Antibody variants against a bacterial DUF6810 domain-containing protein

The target is a DUF6810 domain-containing protein from bacteria.

Target sequence, whose residues are named without a prefix: MRKIITLFVFTILLSSCASEPEFIPIEKITEADKNYTIEDFKEIKFKQATQYDTRDLPGAISAYYGFIKNDQGKPNDYEIRFYESHISAVENGKKYAENISGENGCIKKQCSFFLENLKHRQKISEPSNVAGGAGNGIPIPKYQAYVIYGNFILLCPGYNENEALKSCTIIVKSLS

Starting antibody Fv, numbered sequentially along its heavy (H:) and light (L:) chains: VH: EVQLVESGGGLVQPGGSLRLSCAASGFTFRDHNMVWVRQAPGKGLEWVAFINFFLGITYYADTMKGRFTISRDNSKNTLYLQMNSLRAEDTAVYYCTRRPVIRSYDGVWGQGTLVTVSS VL: DIQMTQSPSSLSASVGDRVTITCSASSSVHYVYWYQQKPGKSPKPWIYRTSKLHSGVPSRFSGSGSGTDFTLTISSLQPEDFATYYCQHRYRHPLTFGQGTKVEIK

Computed backbone of the complex, before any changes:
């Protein structure tokens, strides 16, 4: 009886540890089948709120902020930066995407490389050390991951990098 | 192993209707865009229709637009093609295939199902 | 719609010959995709993004081109290369195919 219970518990734990292996996120930097434009994103129901001035985004030919509703109807915010080629997106855009995204992304004026509408790239956290949490969260990076796919860089929201990469992956697979 | 199996082909009169099915197995069907392609006897490949996995957005070749409807049922891992107002020129083998997802790679087409439209 | 035109429609060549198939797009498409189809079989993905071989494709196959003009080359034709070859663009819907090139062994 004790050995059977131990084996049964071990089997359950192994099943729990492997419970969500089916979703494989896209690699952060991936070539694509074609060059993309904002019209490709509008075809998957991207709702443009802002087009940015790209003078301070070296190599970028256009950049957009807006949202796409997920399959549950909830809007997720995205920033899309277009380049003339994959090589240009990687060589010119990677540092800028790294600067603003992830847990340690810079969302302050003093360290952000691209300052236009910086608040679009922030969200309010509710840290446990804030008394009661009511009304006074700390600004943190809205975009927890980026991908470079073909000629564009996509900044994706999420609780953490893993969830943000899942969000990016869904969008990129939808375009393909 | 990844498999796509088409069914529902057969003989139908002009003006008739037919629904094709494509049963998918060996991969996570709901995460893939899907395509129908046809080939008339002795002729080349013709792209027919596309369905997006995320929002169900569809595209059709102009000659099928308004007559054919692509759809999917993720709970059954099945792709469909509803064909209405069939014409003799719709006679073809109909293939389903999944859209490449990683590095433009896809090694899987179904075996095809024959649709014959004649009186 | 972007039309894809292949040339020649058919060809005959001997084992060991160099074979070249062309594919022209009615407007610029970035990349083309090649398929091999043997009689009675489904098409097989063969070359992707103009020049990259799918897994299991022999190195005697190559692809090149840009813009509107693309080629598939077989450097030394083998008996198993008897097939019809199709090009396709994926630039925008509809994702049209060329009409095909039938390669016959003399």
């Amino acid at each position: 009886m004790r050995k059977i219970i131990t084996l049964f518990v071990f089997t359950i734990l192994l099943s729990s540890c492997a419970s969500e292996p089916e979703f494989i996120p896209i690699e952060k930097i991936t070539e694509a089948d074609k060059n993309y434009t904002i019209e490709d994103f509008k075809e998957i129901k991207f709702k443009q709120a802002t087009q940015y001035d790209t003078r301070d985004l070296p190599g970028a030919i256009s950049a957009y902020y807006g949202f796409i509703k997920n399959d549950q109807g909830k809007p997720n915010d995205y920033e899309i930066r277009f380049y003339e080629s994959h090589i240009s997106a990687v060589e010119n855009g990677k540092k800028y995407a790294e600067n603003i995204s992830g847990e340690n992304g810079c969302i302050k004026k003093q360290c952000s490389f691209f300052l236009e509408n910086l608040k679009h790239r922030q969200k309010i956290s509710e840290p446990s050390n804030v008394a009661g949490g009511a009304g006074n969260g700390i600004p943190i990076p809205k975009y927890q991951a980026y991908v470079i796919y073909g000629n564009f860089i996509l900044l994706c929201p999420g609780y953490n990098e893993n969830e943000a990469l899942k969000s990016c992956t869904i969008i990129v697979k939808s375009l393909s | 192993e990844v498999q796509l199996v088409e069914s529902g082909g057969g003989l139908v009169q002009p003006g008739g209707s037919l629904r094709l099915s494509c049963a998918a197995s060996g991969f996570t069907f709901r995460d893939h865009n899907m395509v129908w392609v046809r080939q008339a006897p002795g002729k080349g490949l013709e792209w027919v229709a596309f369905i997006n996995f995320f929002l169900g957005i569809t595209y059709y070749a102009d000659t099928m637009k308004g007559r054919f409807t692509i759809s999917r049922d993720n709970s059954k891992n099945t792709l469909y093609l509803q064909m209405n107002s069939l014409r003799a020129e719709d006679t073809a083998v109909y293939y389903c295939t999944r859209r490449p997802v990683i590095r433009s790679y896809d090694g899987v087409w179904g075996q095809g199902t024959l649709v014959t439209v004649s009186s | 719609d972007i039309q894809m035109t292949q040339s020649p429609s058919s060809l005959s060549a001997s084992v060991g010959d160099r074979v070249t198939i062309t594919c022209s797009a009615s407007s610029s498409v970035h990349y083309v995709y090649w398929y091999q189809q043997k009689p009675g079989k489904s098409p097989k993905p063969w070359i992707y993004r103009t020049s990259k071989l799918h897994s299991g494709v022999p190195s005697r196959f190559s692809g090149s081109g840009s813009g509107t003009d693309f080629t598939l080359t077989i450097s030394s034709l083998q008996p198993e290369d008897f097939a019809t070859y199709y090009c396709q663009h994926r630039y925008r819907h509809p994702l049209t195919f060329g009409q095909g090139t039938k390669v016959e062994i003399k």

All structures and effects on binding described here come from computer prediction, not from laboratory measurement.

1. H:N33 in CDR-H1 hydrogen-bonds to the backbone of the target's K173 and S176, while H:R99 in CDR-H3 forms a salt bridge with D33 and bonds to the S176 backbone. In which direction do H:N33→H and H:R99→Y push predicted binding? Downward, so the starting design remains the current lead. The histidine still bonds to target backbone, but the tyrosine only rests against S176. Losing the salt bridge is a plausible cost, though either swap could be responsible.

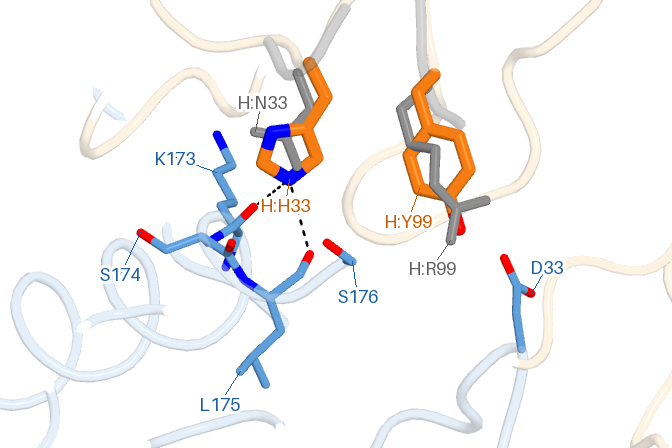
H:N33→H and H:R99→Y near D33 and K173 to S176, with old side chains gray, new ones orange and target residues blue. Only one of the repeated predictions is pictured each time, with dashes for its possible hydrogen bonds; the text follows the consensus of the predictions, so the two can differ.

2. H:F54 in CDR-H2 lies against N70, I170 and S174. Can you help me understand how H:F54→Q affects recognition of the target? Predicted recognition suffers badly, and no reliable bound arrangement emerges. A flexible, polar glutamine probably cannot replace a broad ring lying on the helix around I170.

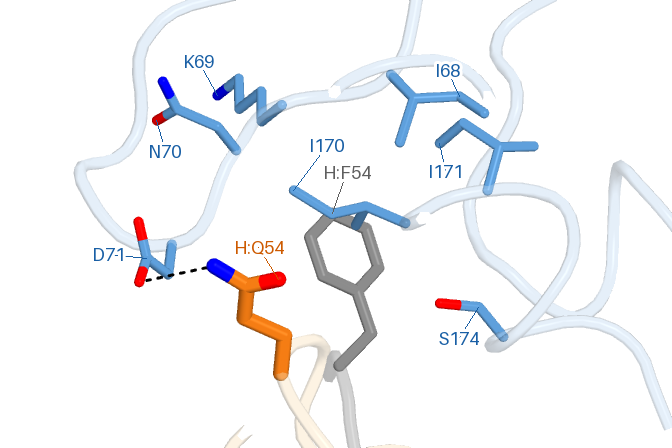
H:F54→Q beside N70, I170 and S174.

3. L:L95 in CDR-L3 makes no lasting contact with the target. True or false: L:L95→Y would boost affinity. True, predicted affinity goes up, and this variant becomes the current lead. The tyrosine only grazes K34, but hydrogen bonds appear from H:N33 to the S174 backbone, from the L:R90 backbone to K34, and from L:H93 to E43. The larger ring may help by settling its neighbours.

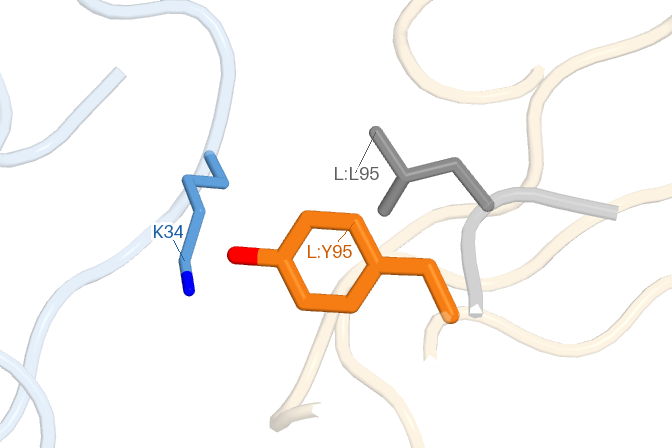
L:L95→Y near K34.

4. H:N33 now bonds to the backbone of S174 and S176, and L:R92 in CDR-L3 brushes E43. Should I expect H:N33→H with L:R92→H to leave binding intact, or change it? The prediction is a change, much for the worse, so the current lead stands. H:H33 bonds to the backbone of K173 and L175 instead, and L:H92 has no steady contact. A ring may fit poorly at H:33, or the arginine's charge may have helped near E43.

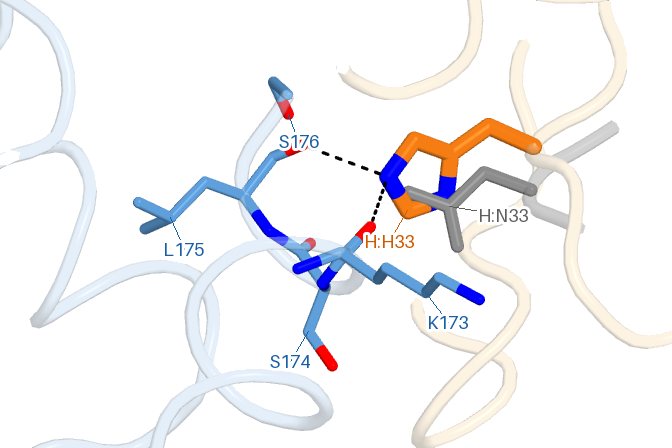
H:N33→H beside K173, S174, L175 and S176.

5. In CDR-H2, H:F50 skims S176 and H:N52 bonds to the S174 backbone; in CDR-L3, L:R90 pairs with D33 and bonds through its backbone to K34. Is the interaction likely to be reinforced by H:F50→D, H:N52→Y and L:R90→F? No, it is predicted to be severely undermined, and the swaps are dropped. The antibody shifts: H:D50 has no steady contact, H:Y52 presses on S174 and bonds to the S176 backbone, and L:F90 rests on D33. H:N33 loses its backbone bonds, perhaps because the tyrosine crowds that stretch.

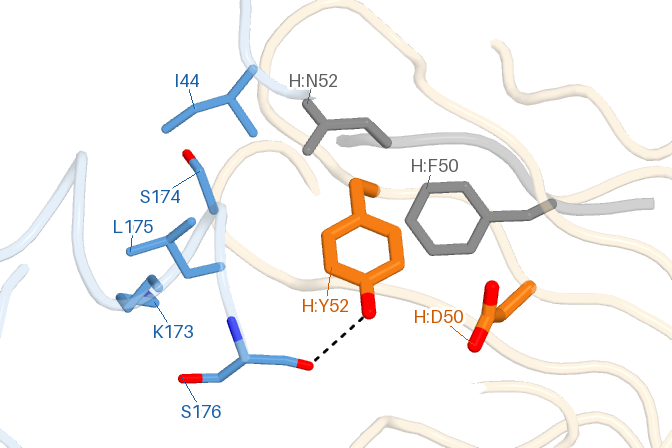
H:N52→Y and H:F50→D near I44 and K173 to S176.

6. H:Y59 in CDR-H2 leans on E43, and L:Y91 in CDR-L3 bonds to K34 through its backbone. Which way do H:Y59→N and L:Y91→G move binding? Downward in the model, leaving the current lead in place. Glycine keeps the backbone bond, but the shorter asparagine hardly reaches E43, and the bonds from L:R90 to K34 and L:H93 to E43 disappear. Less cover over E43 or a floppier loop could explain the decline.

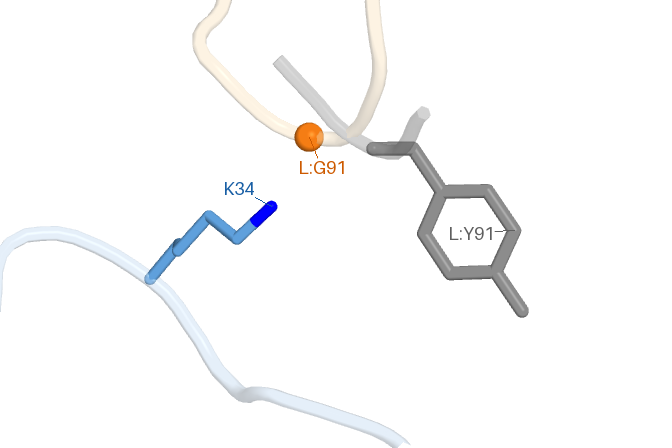
L:Y91→G beside K34.

7. H:N33 holds the backbone of S174 and S176, and L:Y31 in CDR-L1 sits against K34. What do H:N33→S and L:Y31→W do to recognition? Predicted recognition falls sharply, and neither swap is kept. The model cannot place this variant with confidence, so there are no contacts to interpret. Serine may be too short, or tryptophan too bulky.

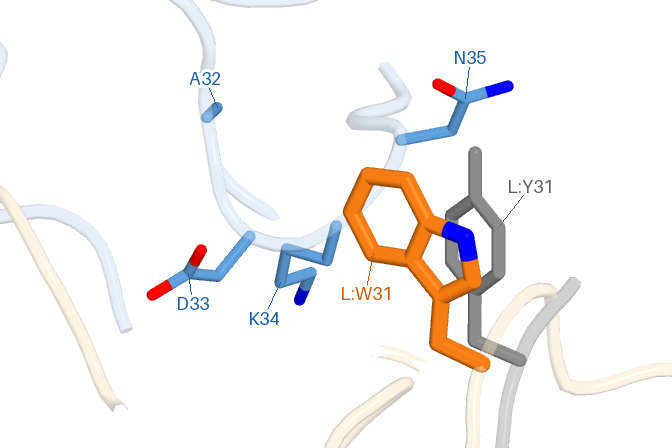
L:Y31→W beside A32, D33, K34 and N35.

8. H:I57 in CDR-H2 nestles against I44 and K45, while H:R103 in CDR-H3 lightly touches I24 through E27. True or false: H:I57→K with H:R103→F would raise affinity. False; predicted affinity drops steeply, and the current lead holds. The lysine only grazes E43 and the phenylalanine only grazes E31 and D33, while H:N33 loses its backbone bonds. Trading a nonpolar contact for a positive charge near K45 is a likely problem, though it is not tested alone.

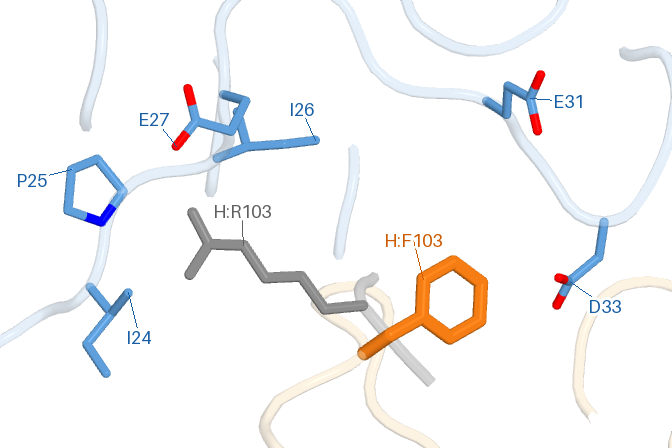
H:R103→F near I24 to E27, E31 and D33.

9. H:P100 in CDR-H3 has slight contact with D33 and S176, and L:H93 in CDR-L3 hydrogen-bonds to E43. Should I expect H:P100→N and L:H93→R to change binding? Yes, for the better according to the prediction, and both join the current lead. The arginine forms a salt bridge with E43 and bonds to the S176 backbone, while H:N100 just touches K173. H:N33 gives up its bonds to S174 and S176, and the H:D31 backbone gains one to K173. The new charge pair is an appealing explanation, but removing proline may also matter.

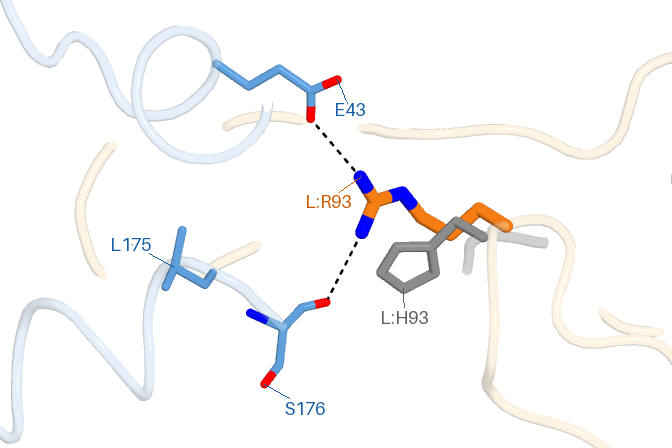
L:H93→R near E43, L175 and S176, with the old binder laid onto the new pose.

10. H:N33 now bonds to the K173 backbone, and H:F53 in CDR-H2 covers I170 and K173. Are H:N33→I and H:F53→V likely to reinforce the interaction? No, they are predicted to weaken it greatly and are set aside. Isoleucine only skims L175 and S176, and valine only skims K173. The first side chain cannot hydrogen-bond and the second is probably too small to cover I170, so both may contribute.

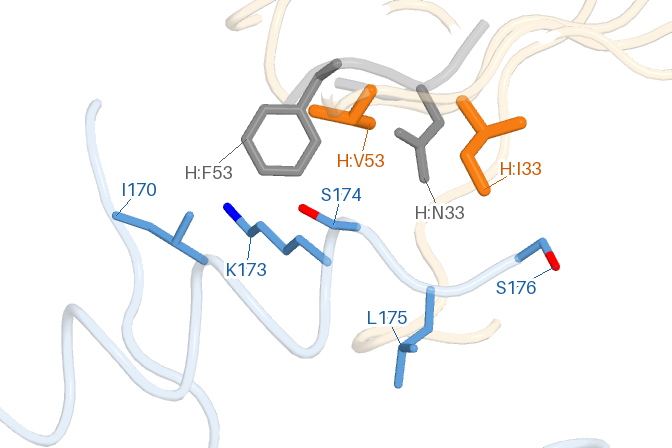
H:F53→V and H:N33→I near I170 and K173 to S176.

11. H:F54 touches I68, N70, I170 and S174, while L:Y31 bonds to E31 and rests on D33. Where do H:F54→Y and L:Y31→D push binding? Essentially nowhere; predicted binding stays put, as does the current lead. The antibody shifts, with H:Y54 against N70, D71 and I170 and L:D31 out of steady contact. H:N33 regains its bonds to S174 and S176, which may offset the losses. Tyrosine seems to preserve the ring contact that glutamine could not supply.

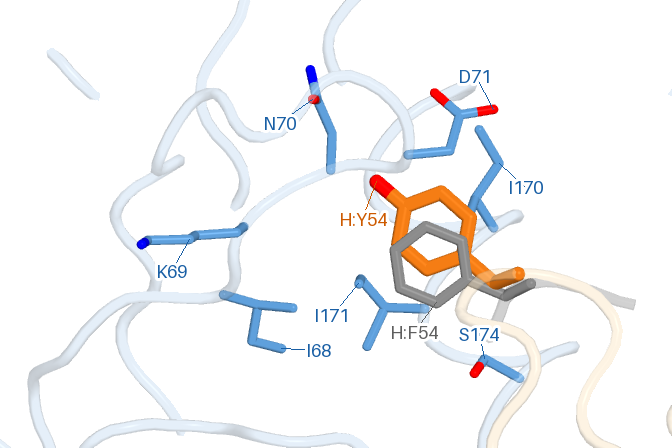
H:F54→Y among I68, N70, D71, I170 and S174.

12. H:N33 bonds to the K173 backbone in the current lead. I wonder, how does H:N33→D alone affect recognition? Predicted recognition suffers, so asparagine stays. The aspartate makes only glancing contact with K173 and L175, and H:F50 comes away from S176. Aspartate is about the same size but lacks the amide NH2, so it probably fails to donate a hydrogen bond to a backbone carbonyl.

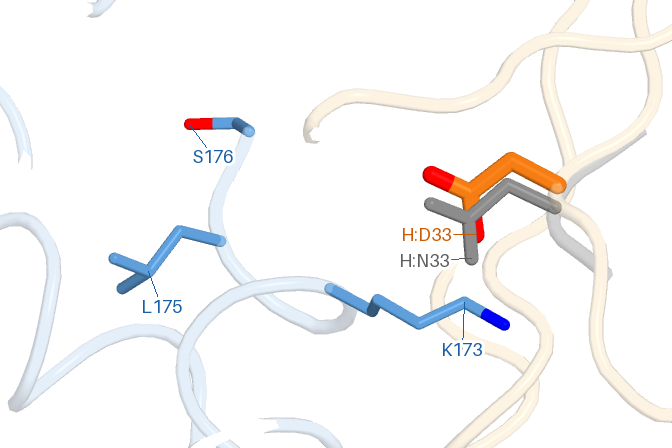
H:N33→D near K173, L175 and S176.

13. Neither H:G56 in CDR-H2 nor H:S104 in CDR-H3 touches the target steadily, while L:R90 now simply rests on D33. True or false: H:G56→Y, H:S104→P and L:R90→Y would boost affinity. True, predicted affinity rises, and all three enter the current lead. L:Y90 also rests on D33, and the other two remain out of steady contact. Elsewhere, H:Y59 gains contact with S176 and H:I102 with Y149. Loop shape may be involved, but the contacts do not single out a cause.

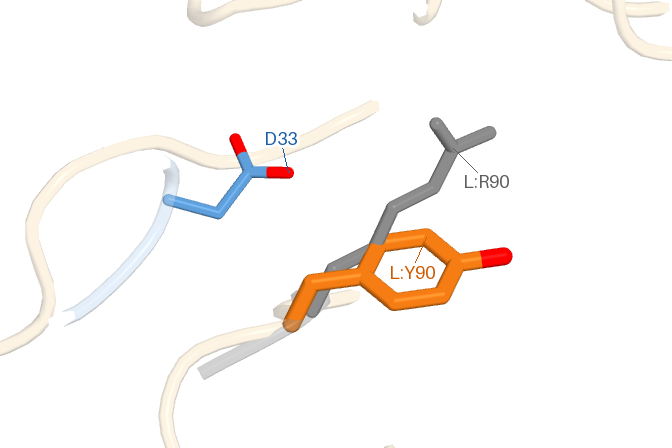
L:R90→Y beside D33.

14. H:N52 sits against S174 and bonds to its backbone. Should I expect H:N52→F to leave binding intact? No, expect a large predicted loss, with the current lead unchanged. The ring contacts I44, L175 and S176, but the hydrogen bond is gone, and H:I57 leaves K45 while H:Y59 leaves S176. As with tyrosine earlier, a large ring seems ill suited to a spot where a small amide meets the backbone.

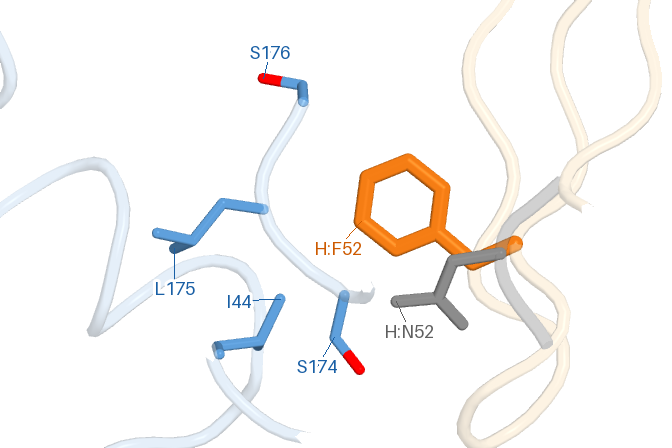
H:N52→F near I44, S174, L175 and S176.

15. H:R30 in CDR-H1 has no steady contact, H:F53 covers I170 and K173, and L:Y33 in CDR-L1 leans on and bonds to D33. Is the interaction likely to be reinforced by H:R30→G, H:F53→Y and L:Y33→L? No, it is predicted to be undermined, and the swaps are not kept. H:G30 stays out of contact, and H:Y53 keeps its packing and adds a bond to the I170 backbone. However, L:L33 lets go of D33, and L:H30 loses its backbone bonds to A32 and K34. The looser hold on that loop is the likeliest cost.

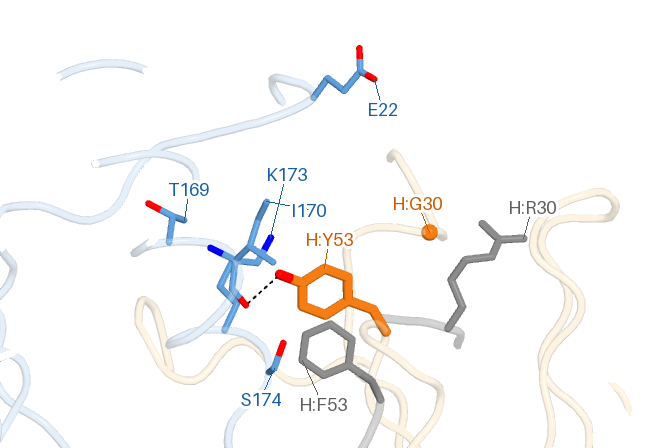
H:F53→Y and H:R30→G near E22, I170, K173 and S174.

The best design overall is variant 13, which carries L:L95→Y, H:P100→N, L:H93→R, H:G56→Y, H:S104→P and L:R90→Y. It is predicted to bind far better than the starting design, with a confidently modelled interface.

Final sequence: VH: EVQLVESGGGLVQPGGSLRLSCAASGFTFRDHNMVWVRQAPGKGLEWVAFINFFLYITYYADTMKGRFTISRDNSKNTLYLQMNSLRAEDTAVYYCTRRNVIRPYDGVWGQGTLVTVSS VL: DIQMTQSPSSLSASVGDRVTITCSASSSVHYVYWYQQKPGKSPKPWIYRTSKLHSGVPSRFSGSGSGTDFTLTISSLQPEDFATYYCQHYYRRPYTFGQGTKVEIK

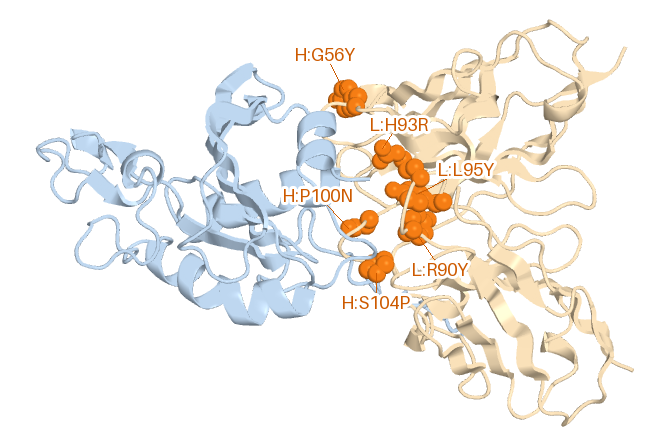
The final complex, with the target pale blue, the binder pale orange and side chains that differ from the start as orange spheres.

What does this target want from a binder? Along I170 to S176, the predictions favor small amides at H:33 and H:52 that bond to the backbone of K173 and S174, with aromatic rings at H:53 and H:54 covering I170. Nonpolar H:I57 meets I44 and K45, and H:I102 lies against I26, Y149 and V172.

Around the acidic residues, the predictions favor positive charges and tyrosines. H:R99 and L:R49 pair with D33, L:Y33 bonds to it, and L:R93 and H:Y59 engage E43. Tyrosine at L:95, the one gain traced to a single swap, ends up bonding to K34 and S176.

The clearest things to avoid, each tested alone, are aspartate at H:33, phenylalanine at H:52 and glutamine at H:54. Combined swaps also caution against other replacements at H:33, shrinking H:F53, putting lysine at H:57, and removing H:R99 or L:Y33.